Side-chain replacements in a minibinder against a reelin domain-containing protein

The target is a reelin domain-containing protein from the northern krill, Meganyctiphanes norvegica, and the sequence used may represent a single domain. Its binding site spans a face of β-strands, flanked by loops and short helical segments.

Target sequence: MWIPVSVLSWALVVGMASAHSTGAPAIACSDMTPLHGVDPQPPPSPYSLTYSEIGTGYNVVLEAAGGDSFKGFFIQAREPGTSNLIGAFNFDSSDIQYVDCSGGTNNAVTHTSSSEKTKIEVTWEPSIGFTGEAVFTASVVRAKTEFWVRQESDVIIIQS

The starting design is a helical minibinder of 63 residues: MSEEEKDYFKISAALLAAVADEGVNPKNLLQGRPTEEELAEIREEVTDEEWPLFLEFIREQAQ

The binder's first helix supplies most of the starting interface. Its I11 and A14 lie against target F74, while its L15 and A18 meet target V141. Polar contacts flank this hydrophobic centre: binder D7 and K10 hydrogen-bond to the target loop around S102, and binder D21 and E45 form salt bridges with target K144.

All structures and effects described here come from computation, and none was measured experimentally. Each variant is made from the best design so far, called the parent, and replacements always refer to the binder.

The first variant, D7Y/V19M, is predicted to destabilize the complex severely. In the parent, D7 hydrogen-bonds to both the backbone and side chain of target S102, and V19 rests against target K144. The variant cannot be placed reliably on the target. Tyrosine probably cannot reproduce the compact bonding of aspartate, although the methionine may also contribute.

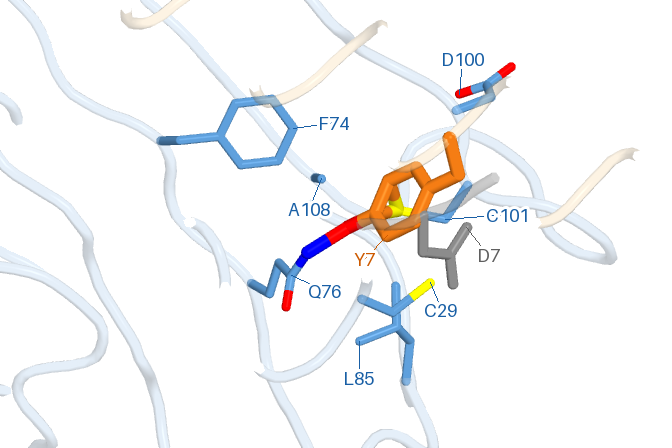
D7Y near target F74, D100 and C101, with the old side chain in gray, the new one in orange and target residues in blue. Here and below, any dashes link polar atoms that lie close in one sampled model; some don't hold up in repeat predictions, and the text doesn't count them.

A14G/V19I is expected to be a much weaker binder. Parent A14 sits against target F74 and hydrogen-bonds through its backbone to target H111, whereas the variant has no dependable binding mode. Glycine removes a methyl group and tends to loosen helices, but its effect cannot be separated from that of a larger side chain beside target K144.

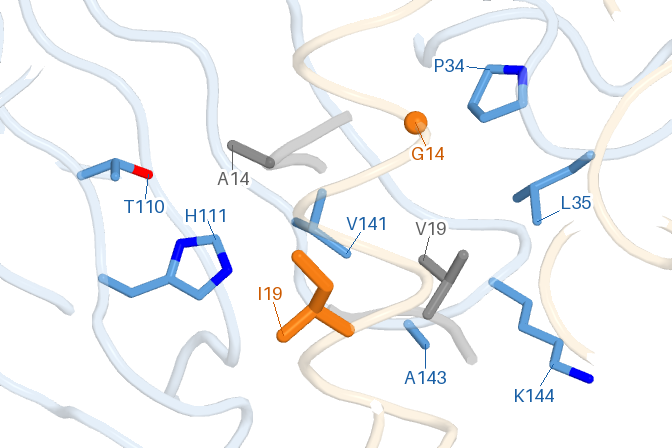
A14G and V19I, overlaid on the parent's pose, near target H111, V141 and K144.

A14G/V46R is far inferior by the score. It again removes the methyl group beside target F74, and it puts a long, charged residue where valine only grazes target H36. No convincing complex emerges. Two losses involving glycine suggest that A14 matters, though neither tests it alone.

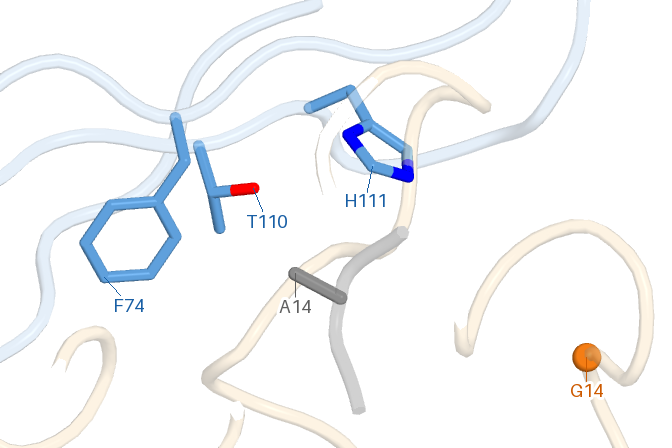
A14G, overlaid on the parent's pose, with target F74, T110 and H111.

T47V is predicted to strengthen binding and becomes the parent. This loop threonine lies at the fringe of target H36 and G37, and valine keeps those light contacts while also brushing target P34. Elsewhere, binder I11 loses its contact with target M32. Exchanging a hydroxyl for a methyl may suit the neighbouring proline, but such small changes do not clearly explain the gain.

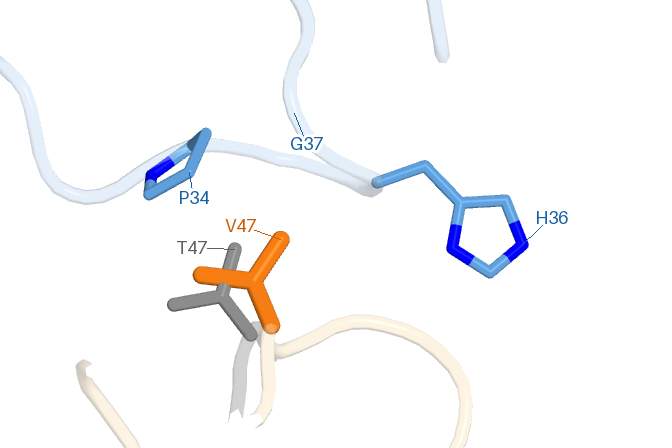
T47V beside target P34, H36 and G37.

With F9I, binding is predicted to weaken greatly. Neither side chain contacts the target consistently, yet the binder shifts, bringing its E5 against target P25 and breaking the salt bridge between its D21 and target K144. The effect appears indirect, perhaps because β-branched isoleucine alters how the first helix sits.

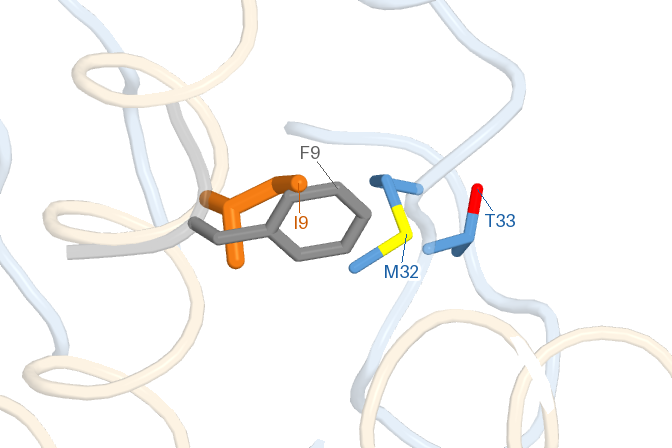
F9I near target M32 and T33.

N25E is predicted to destabilize the complex markedly. The parent's loop asparagine makes only glancing contact with target T112, but with glutamate the binder's placement becomes uncertain. So slight a contact explains little, and the asparagine may instead help to shape the turn into the second helix.

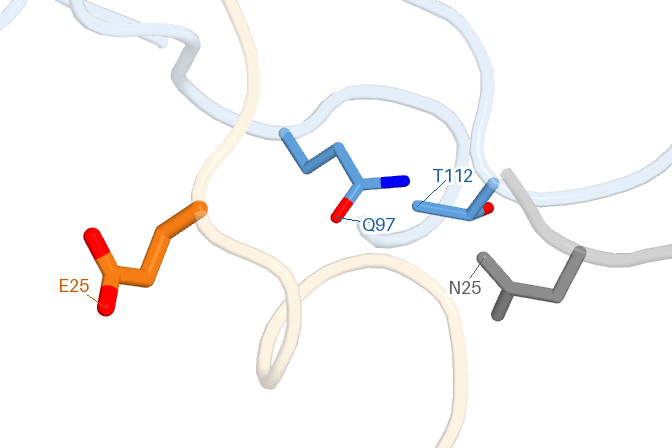
N25E, overlaid on the parent's pose, near target Q97 and T112.

A much weaker binder is expected from E3N/L30G. In the parent, E3 lies against target S102 and L30 skims target V99 and T110, while the variant finds no settled position. Glycine could destabilize the second helix, and shortening residue 3 could cost a loop contact.

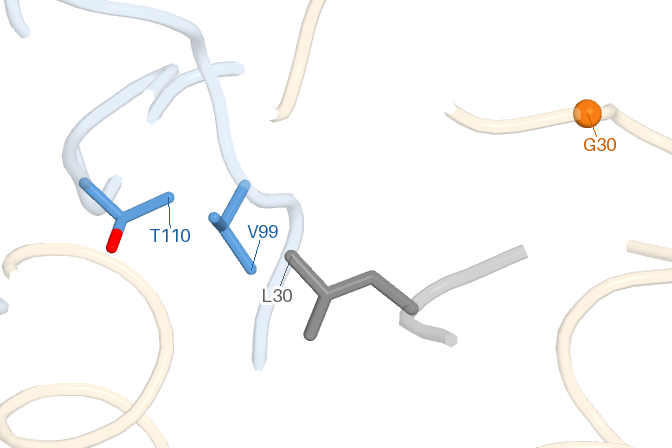
L30G, overlaid on the parent's pose, with target V99 and T110.

By the score, K10Q/V47F is far inferior to the parent. K10 normally lies along target V99 and hydrogen-bonds to the backbone of target D100, and V47 borders target P34, H36 and G37. The variant's geometry is unreliable, so the loss of lysine's reach and charge and the added bulk of phenylalanine both remain possible causes.

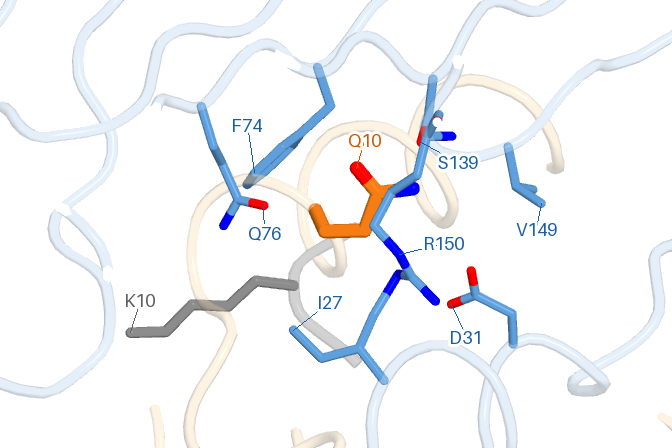
K10Q, overlaid on the parent's pose, with target residues including D31, F74 and Q76.

Y8T is predicted to weaken binding sharply. In the parent, the tyrosine rests on target D31 and hydrogen-bonds to the backbone of target M32. With threonine, no well-defined complex is obtained. Although it keeps a hydroxyl, threonine is probably too short to reach the same partners, and it is less favorable in a helix.

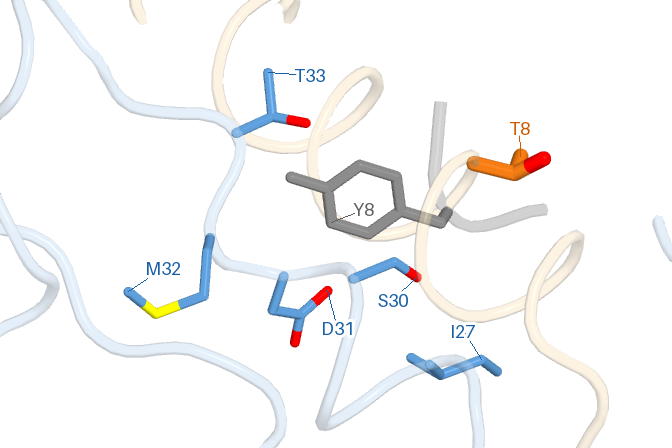
Y8T, overlaid on the parent's pose, near target I27, D31 and M32.

D7E/A18L is predicted to destabilize the complex greatly. Parent D7 bonds to target S102 and A18 fits against target K71 and H111, but the variant cannot be positioned with confidence. Glutamate preserves the charge while moving it outward, and leucine may crowd a closely packed surface. Either could account for the loss.

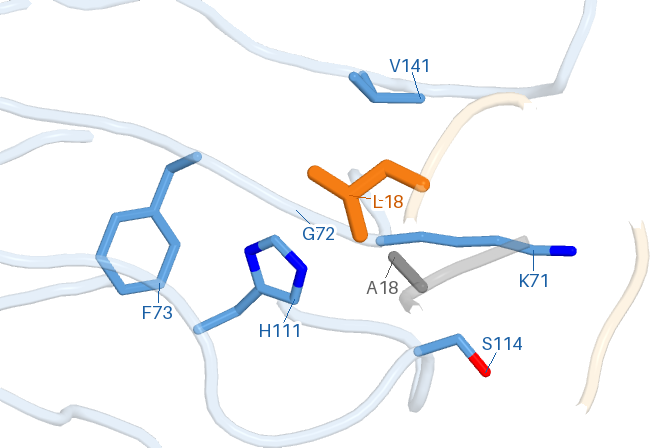
A18L among target K71, H111, S114 and V141.

K27R/E50A is predicted to stabilize the complex, and both replacements are carried forward with T47V. Arginine, like lysine, only grazes target Q97. Residue 50 exchanges a marginal contact with target P34 for packing against target L35. The binder also shifts, so that its F9 meets target L35 and its L16 and E45 meet target H36. A small nonpolar residue at 50 plausibly lets the binder close around this leucine, although neither replacement is tested alone.

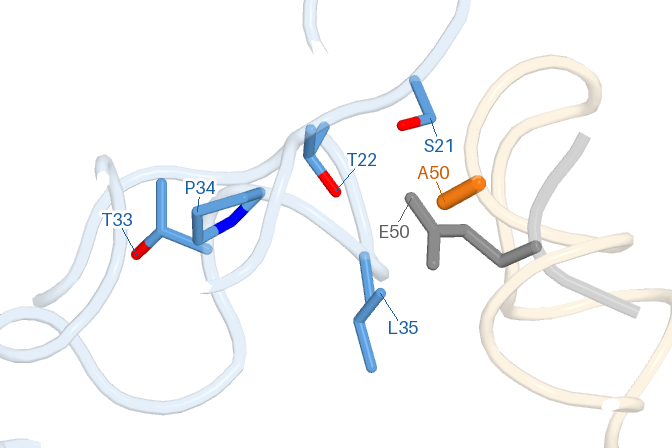
E50A near target T33, P34 and L35.

R27K/E45D is far inferior by the score. The restored lysine remains in faint contact with target Q97. D45 keeps the contacts with target H36 and the salt bridge to target K144, but no longer packs against that lysine. Glutamate's extra methylene may therefore matter, though the reversion at 27 could share responsibility.

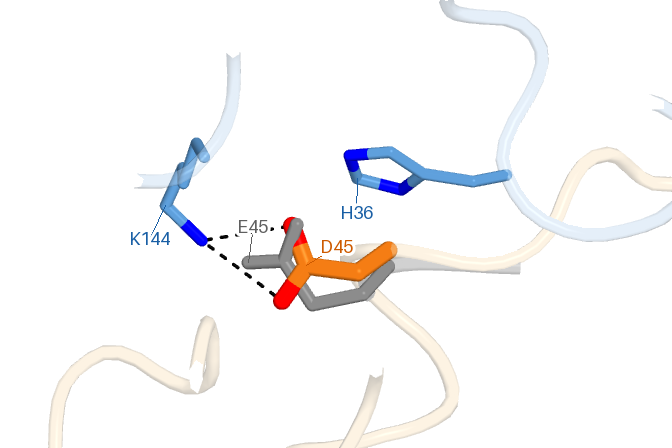
E45D with target H36 and K144.

The K10H variant is expected to be a much weaker binder. Histidine contacts target F74 in place of lysine's hydrogen bond to the backbone of target D100. As the binder shifts, its S12 gains contact with target L35, but its E3 and D7 lose hydrogen bonds to the backbone of target G103 and S102, and D7 leaves target C101. Lysine thus seems to help hold the helix against this whole loop.

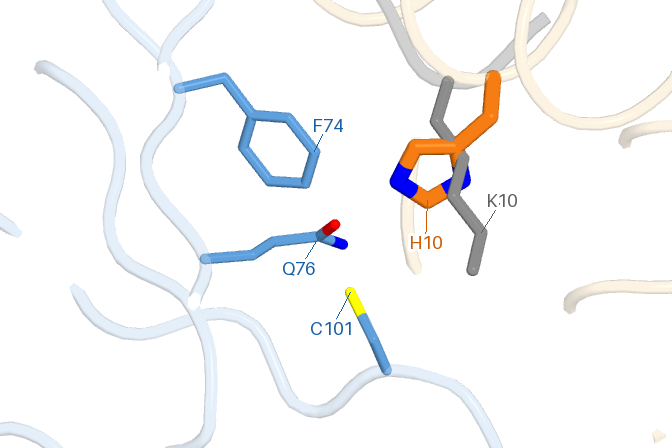
K10H, with the parent overlaid on the new pose, near target F74, Q76 and C101.

E5I/E49T is predicted to weaken binding substantially. Neither glutamate has a persistent target partner in the parent, so the contacts do not explain why the variant lacks a reliable placement. Both new residues are β-branched and may disturb their helices.

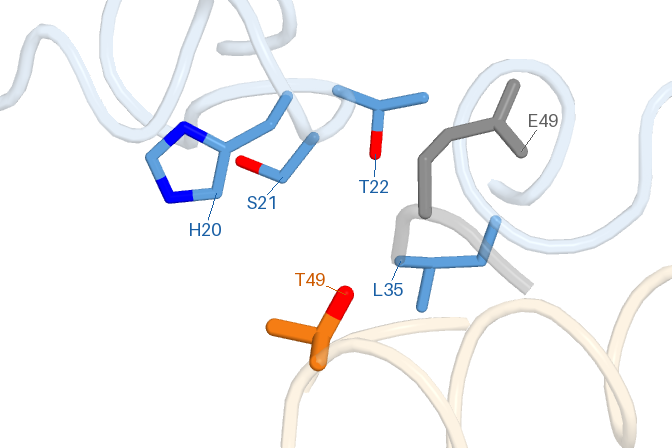
E49T, overlaid on the parent's pose, near target H20, S21, T22 and L35.

A14N is predicted to destabilize the complex severely. Alanine fits against target F74 with its backbone bonded to target H111, whereas asparagine leaves the binding mode unresolved. Together with the glycine variants, this suggests a closely fitted position that suits a small, nonpolar, helix-forming residue.

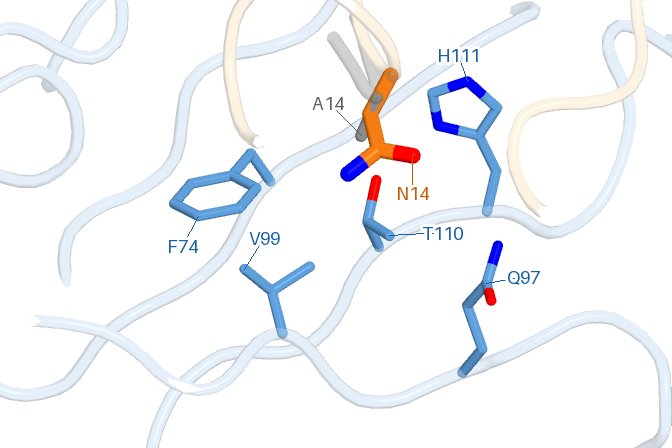
A14N among target F74, V99, T110 and H111.

For L16V/E49K, much weaker binding is predicted. Parent L16 reaches target M32, L35 and H36, while E49 has no lasting contact. The variant yields no trustworthy arrangement. Valine may be too short to cover this patch, but an effect of the charge reversal cannot be excluded.

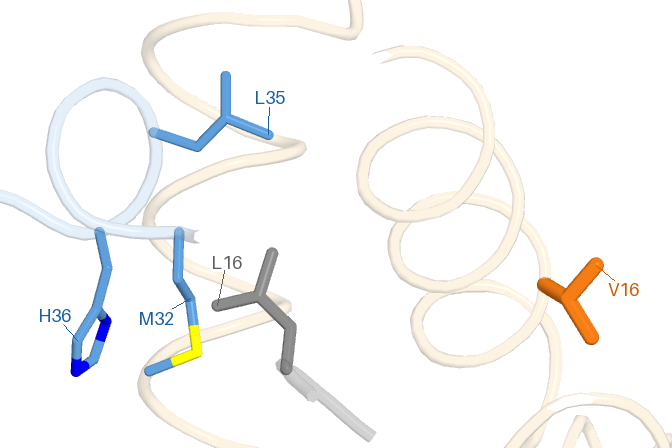
L16V, overlaid on the parent's pose, with target M32, L35 and H36.

R27L is far inferior by the score. Leucine makes firmer contact with target Q97 than arginine does, so lost packing there is not the explanation. This peripheral position may prefer a long, positively charged side chain to a hydrophobic one.

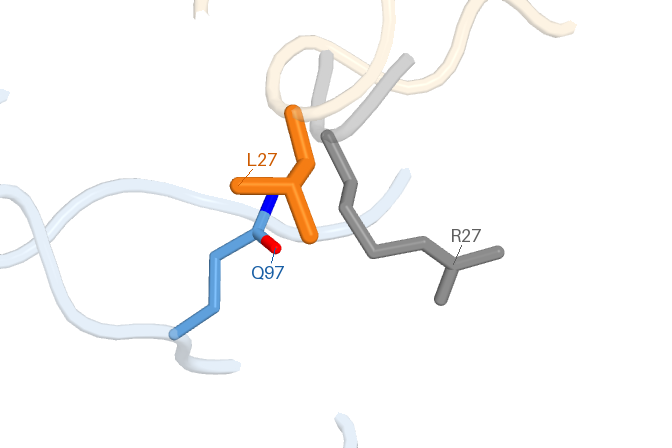
R27L beside target Q97.

The best design overall is K27R/T47V/E50A, which is far superior to the starting design by the score and has a confidently predicted interface.

Final sequence: MSEEEKDYFKISAALLAAVADEGVNPRNLLQGRPTEEELAEIREEVVDEAWPLFLEFIREQAQ

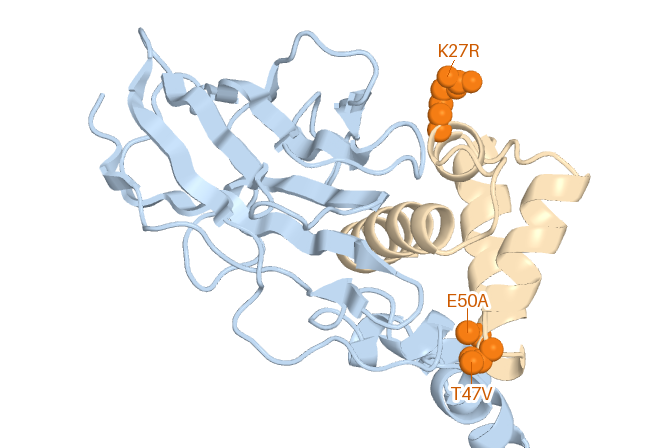
The final complex, with the target in pale blue, the binder in pale orange and the side chains that differ from the start as orange spheres.

Against this target, the predictions favor a helix with a closely fitted hydrophobic face. Binder I11 and L15 cover the region around target F74 and V141, with small alanines at 14 and 18 beside target H111. The target loop from D100 to G103 is best served by the hydrogen bonds of binder E3, D7 and K10. A large aromatic residue is favored at binder position 8, near target D31, and glutamate at 45 offers target K144 both charge and packing.

The predicted gains come with modest nonpolar residues at binder positions 47 and 50, the latter introduced together with arginine at 27. In the final model, binder F9, L16, V46, A50 and F54 surround target L35, and binder V47 forms a backbone hydrogen bond with it. The predictions disfavor isoleucine at 9, threonine at 8, histidine at 10, asparagine at 14, glutamate at 25 and leucine at 27. Less directly, the paired replacements argue against putting glycine in the helices or changing the length of the acidic side chains at 7 and 45, even when their charge is preserved.